# Minibinder variants against a Cerambycidae helicase domain

The target was a helicase ATP-binding domain-containing protein from Cerambycidae.

Target sequence: MLTLAELERDDKKIVEKFDVRVKDERYSKMLQTRKNLPAWNMKKDILNTINQSQVVVVSGETGCGKSTQVPQFILDEWISNYSKDSRHIEIVCTQPRRISAIGVAERVADERIENVGNTVGYQIRLESKVSSSTRLTFCTTGILLRRLEGEPTLPNVTHIIVDEVHERSEER

Starting binder: MPTEKISEAEVNRRLRAQLPGIYKDAIEDANRRADGSEILTADGSPLKIILLDPSPMSIETVE

Predicted complex (target, then binder):
Amino acid sequence: MLTLAELERDDKKIVEKFDVRVKDERYSKMLQTRKNLPAWNMKKDILNTINQSQVVVVSGETGCGKSTQVPQFILDEWISNYSKDSRHIEIVCTQPRRISAIGVAERVADERIENVGNTVGYQIRLESKVSSSTRLTFCTTGILLRRLEGEPTLPNVTHIIVDEVHERSEER
Amino acid sequence: MPTEKISEAEVNRRLRAQLPGIYKDAIEDANRRADGSEILTADGSPLKIILLDPSPMSIETVE
Repeated sequence: MLTLAELERDDKKIVEKFDVRVKDERYSKMLQTRKNLPAWNMKKDILNTINQSQVVVVSGETGCGKSTQVPQFILDEWISNYSKDSRHIEIVCTQPRRISAIGVAERVADERIENVGNTVGYQIRLESKVSSSTRLTFCTTGILLRRLEGEPTLPNVTHIIVDEVHERSEER
Repeated sequence: MPTEKISEAEVNRRLRAQLPGIYKDAIEDANRRADGSEILTADGSPLKIILLDPSPMSIETVE
């Protein structure tokens, strides 16, 4: 249980480390590839809409990059604004399956030139890679539901992203 | 691209099986207050809920 002051210290370290990492040639090369994803055409509109509305639906065909890029758009906007407005962030992104939660977390960490468990992590049943520096967590829906049973308000979570929202439901 | 509006019923339909508790709480809290107030995080910021849908590219918000 981190106090607000402890969260701010960790937040500052995250921002400072990323300010250095964006100068790394590996990060720049990966970023150029990311910018070719269709989701980047919507980046400014997505961020503006999230800033103006509590509930936002972002639609895009499979392969457009929304699962890997939209969480990072939000995270990177927070990093870029931190010196002016040192608010806290915690993003929880649900995936329907364990493999997807791990795979997307690993891809995002790779795009950020980090190991999973730093800024980006995952939580699934019986396995997690998170730390006090984690601000973006990919998890299965069941993990989020269990957190809600224990803490109905999720007091430190600022963004919930529900991936694979569509008509197809689980057979019951 | 322009932001479009969707109904609460359509958002509920998309969320039905996956995360009804969080979505339901956010919508019910806003409706109960009648003043349009938002669910707030611990630091006073609105809790944001983003839904990723495999439909053709668009951005929508609840009316």

All structures and binding outcomes here were computed, not measured.

## The binder's C-terminal strand and flanking loops

Swapping T to V at position 61 left the ranking about level with the starting design, which remained the template. Both side chains lay against target S53, suggesting that the threonine hydroxyl contributed little.

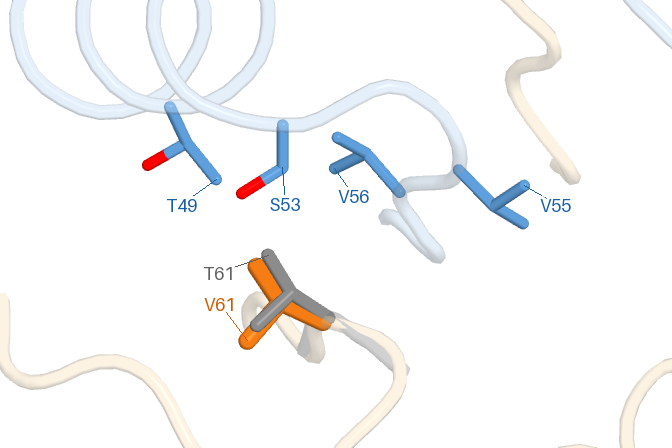
T to V at position 61 near target S53 and V55, with the old side chain gray, the new one orange and target residues blue. These views use one predicted model apiece and draw its polar contacts as dashes; the text counts only contacts that most of the models share.

A variant combining P to G at position 46, S to Q at 55 and I to V at 59 ranked worse and was dropped. Binder I59 had nestled against target M42, D45, I46 and T49, and the backbone of binder S55 had bonded to target G60 and E61. The variant could not be placed reliably, so its contacts offered no explanation.

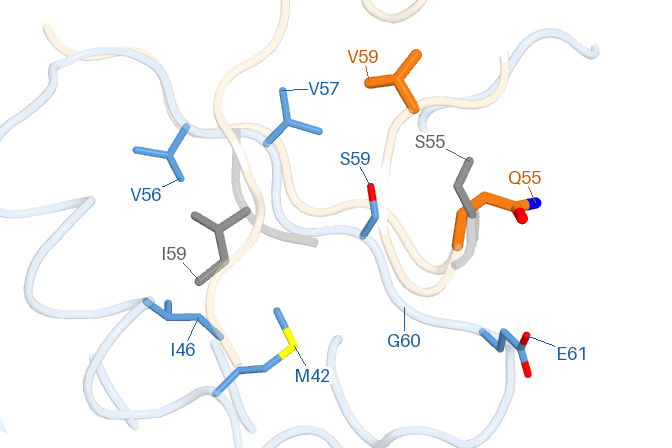
I to V at 59 and S to Q at 55, overlaid on the earlier pose, near target M42, I46 and G60.

## The face toward target V55 and L145

With K to Y at position 24, the modelled interface improved greatly, and this variant became the template. The lysine had no stable partner, whereas the tyrosine rested on target V55, a nonpolar surface that probably suits a ring better than a charge. Binder Q18 also gained contacts with target V162 and V165, and binder P20 with target L145, so the benefit may have extended beyond the swapped site.

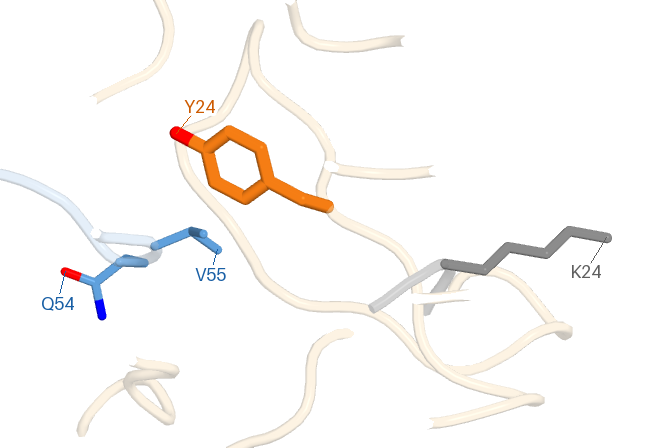
K to Y at 24 beside target Q54 and V55, with the old binder overlaid on the new pose.

Together, P to M at position 20, S to L at 45 and S to Q at 55 underperformed badly in silico and were discarded. Residue 20 left target L145 for E171, leucine could not keep the serine's hydrogen bond to target R87, and residue 55 lost its backbone bond to target E61. Any of these losses could have contributed.

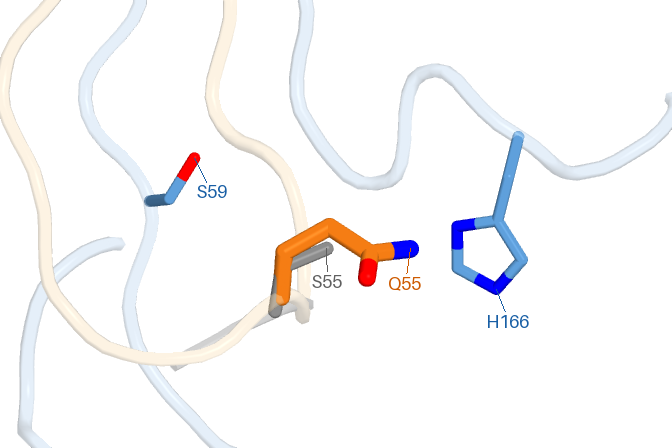
S to Q at 55 near target S59 and H166.

## The central strand and the loop before it

Changing L to E at position 51 made little difference to the ranking, and the template was retained. The backbone still paired with target V56 and V58, while the side chain stayed on V57 and traded V162 for V165. Strand pairing, which uses main-chain atoms, may explain why a charge was tolerated among valines.

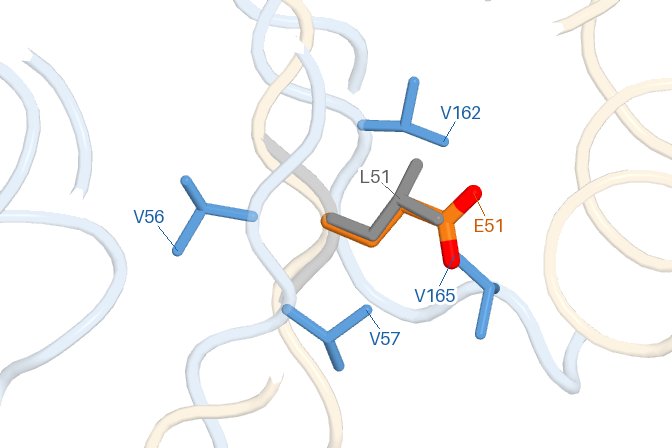
L to E at 51 among target V56, V57, V162 and V165.

The combination of R to I at position 14, L to R at 47 and P to A at 54 ranked far worse and was not kept. Residue 14 still touched target V165, but residue 54 lost target H166. The arginine at 47 hydrogen-bonded to the backbone of target T153, L154 and V157 in place of the leucine's packing against V157. Binder D29 also lost its hold on target S53 and Q54; the new bonds apparently did not compensate.

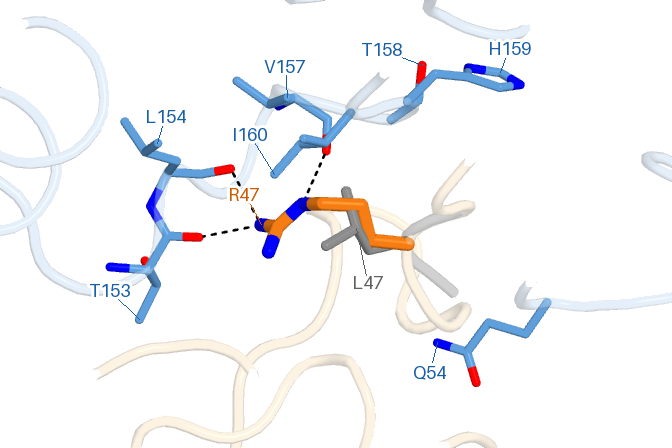
L to R at 47 near target T153, L154, V157 and I160.

After D to F at position 43, L to E at 47 and E to D at 60, the modelled interface deteriorated sharply, so the template stood. Binder F43 reached target L144, I160 and V162, while binder E47 took over its former salt bridge to target R87 and gave up V157 and I160. Residue 60 kept its backbone pairing with target V57. Binder Y24 and P20 lost target V55 and L145, suggesting a wider rearrangement.

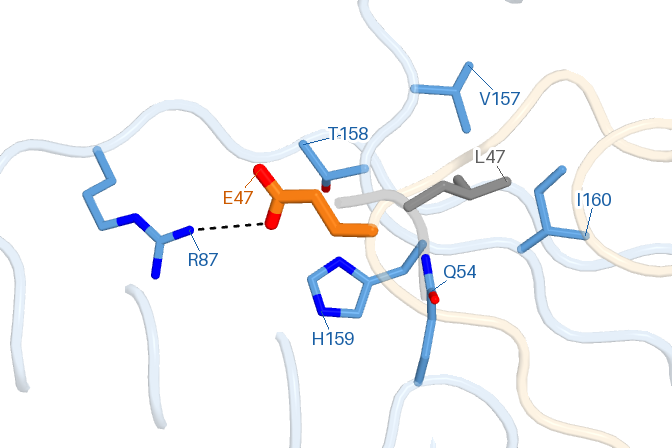
L to E at 47 near target R87, T158 and I160.

T to N at position 41 ranked about the same and was not adopted. Either small polar residue lay against target T158, and losing the hydrogen bond from binder S45 to target R87 had no evident cost.

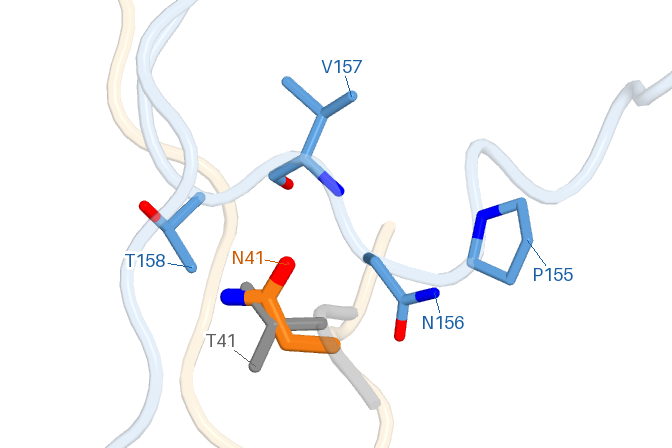
T to N at 41 beside target N156 and T158.

## Contacts around target M42 and Q54

A variant with I to W at position 49, S to T at 58 and I to V at 59 underperformed heavily in silico and was set aside. Residues 49 and 58 kept their backbone pairing, and the tryptophan added contact with target V55 and I160. However, the valine no longer reached target D45, and binder D29 lost contacts with target S53 and Q54. Crowding by the large ring was possible but was not isolated.

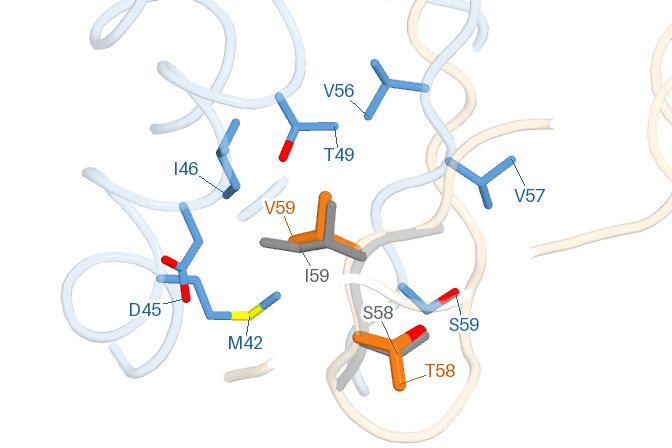
I to V at 59 and S to T at 58 near target M42, D45 and S59.

On its own, I to V at position 59 ranked worse, and isoleucine stayed. Valine, shorter by a methyl group, retained target M42, I46 and T49 but lost D45. This helical surface appeared to favor the fuller side chain, which may partly explain the other variants carrying this swap.

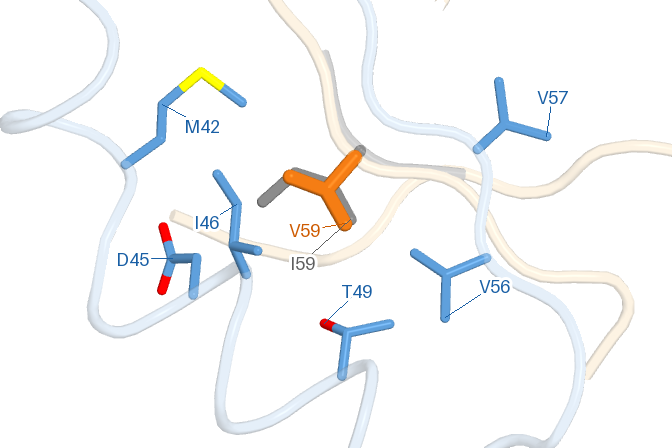
I to V at 59 against target M42, D45, I46 and T49.

Swapping P to L at position 46 left the modelled interface about as good as before, and the template was unchanged. Both residues touched target Q54, so the loop did not seem to need proline's rigidity.

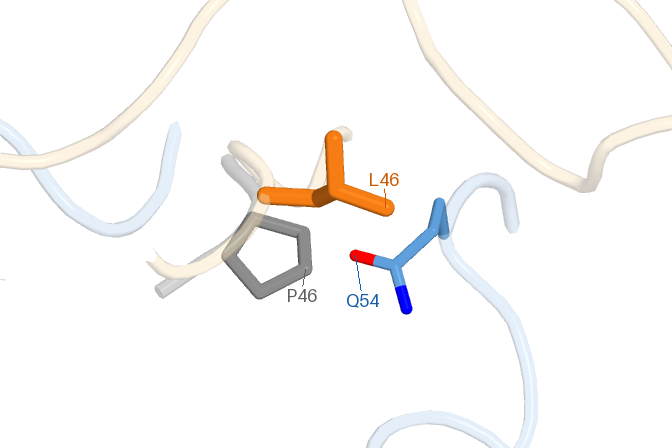
P to L at 46 beside target Q54.

L to K at position 19, N to M at 31 and I to V at 59 together ranked far worse and went no further. Residue 19 exchanged nonpolar contact with target V162 for a salt bridge to E171, close to the like-charged R168. Methionine lost the asparagine's hydrogen bond to the backbone of target Q54, and the valine held only target T49. The drop exceeded that of the valine alone, suggesting a cost from one or both other swaps.

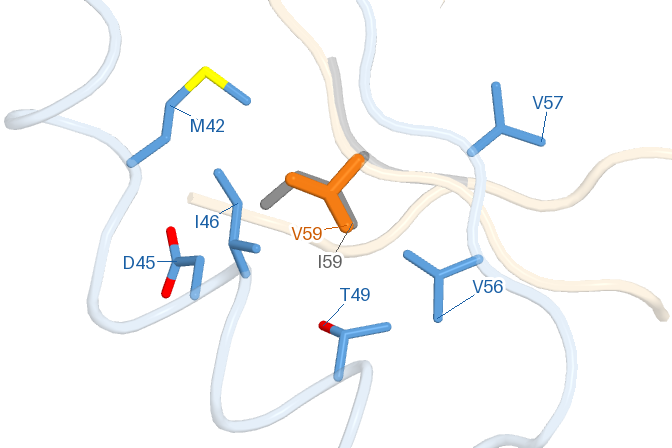
I to V at 59 near target M42, I46 and T49.

## The strands beside target K66 and S59

I to S at position 50 performed about level with the template in silico and was not carried forward. The serine lost side-chain contact with target I50 and H159 but still touched I161 and paired with the backbone of I160 and V162. As at position 51, the main chain seemed to matter more than the side chain.

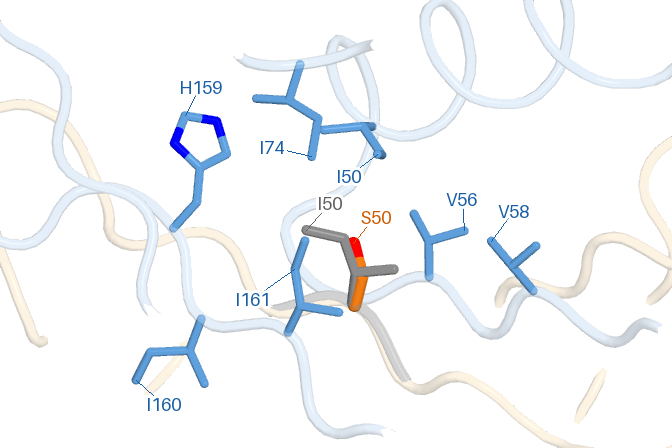
I to S at 50 near target I50, H159 and I161.

With D to S at position 53, P to D at 54 and T to V at 61, the modelled interface improved, giving a new template. Binder S53 kept the backbone bonds to target G60 and V58 but lost V165 and H166. Binder D54 traded the proline's contact with target H166 for a salt bridge to K66, and binder R14 gained one with target E164. Binder V61 only grazed the target, and that swap had been neutral earlier. Better charge pairing was a plausible cause, though no swap could be credited alone.

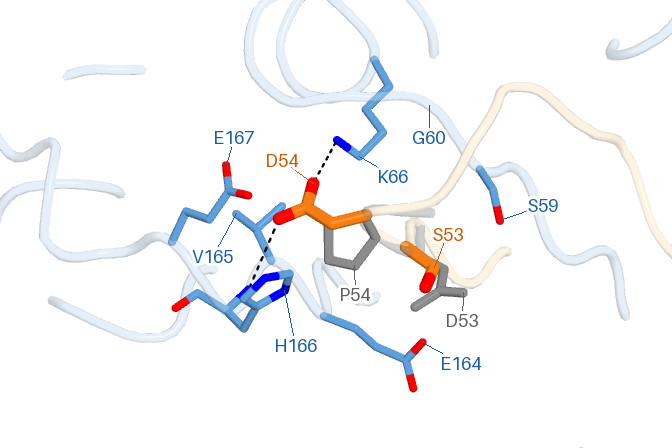
D to S at 53 and P to D at 54 near target G60, K66 and H166.

Combining S to D at position 53, S to M at 58 and I to V at 59 underperformed by a wide margin in silico, and the template held. Residues 53 and 58 kept their backbone pairing, but the valine again lost target D45, and the salt bridge from binder R14 to target E164 disappeared. Adjacent aspartates at binder positions 53 and 54 may also have been unfavorable.

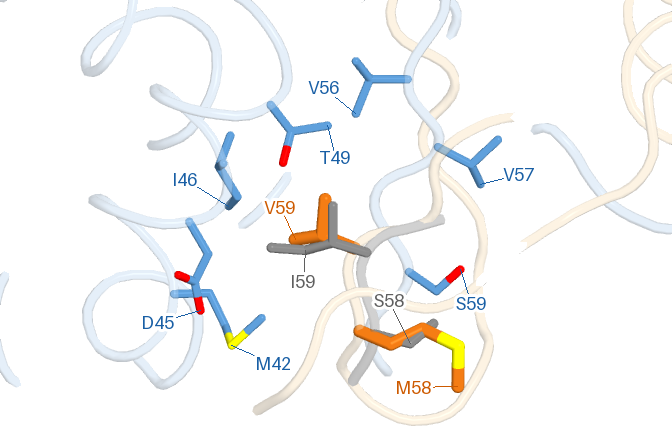
I to V at 59 and S to M at 58 near target M42, D45 and S59.

I to S at position 59 ranked far worse and was rejected. The serine made no lasting contact where isoleucine had covered target M42, D45, I46 and T49, and binder M57 lost target P38. Together with the milder valine result, this suggested a need for nonpolar bulk.

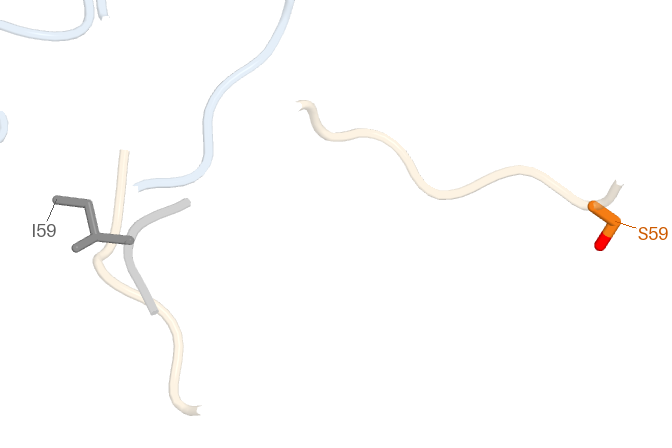
I to S at 59, with the old binder overlaid on the new pose and no target residue near enough to draw.

## The complete interface

The best design carried K to Y at position 24, D to S at 53, P to D at 54 and T to V at 61. It ranked far better than the start, with a confidently predicted interface.

Final binder: MPTEKISEAEVNRRLRAQLPGIYYDAIEDANRRADGSEILTADGSPLKIILLSDSPMSIEVVE

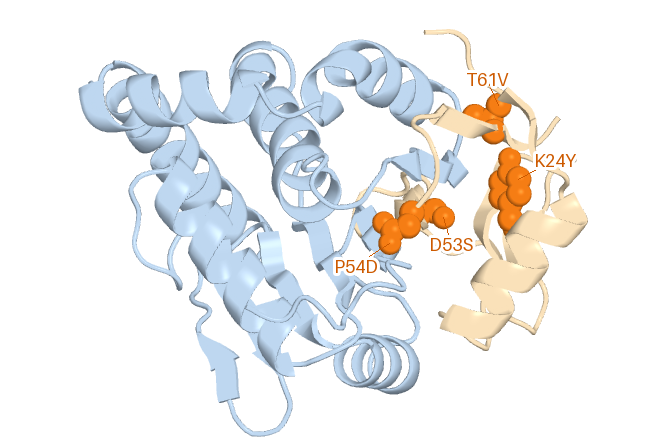
The final complex, with the target pale blue, the binder pale orange and side chains that differ from the start as orange spheres.

The predictions favored a binder whose residues 48 to 53 paired backbones with target Q54 to G60 on one side and T158 to E164 on the other, with some side-chain freedom at 50 and 51. The clearest preferences were tyrosine over lysine at 24, against target V55, and isoleucine at 59, against target M42, D45, I46 and T49. An acid at 54 facing target K66 was favored as part of a combination, while positions 41, 46 and 61 tolerated the swaps tried.

The main change to avoid was a smaller or polar residue at 59. Combined swaps also argued, less firmly, against charges replacing the leucines at 19 and 47, and against disturbing the contacts of binder P20 with target L145 or of binder D29 and N31 with target Q54.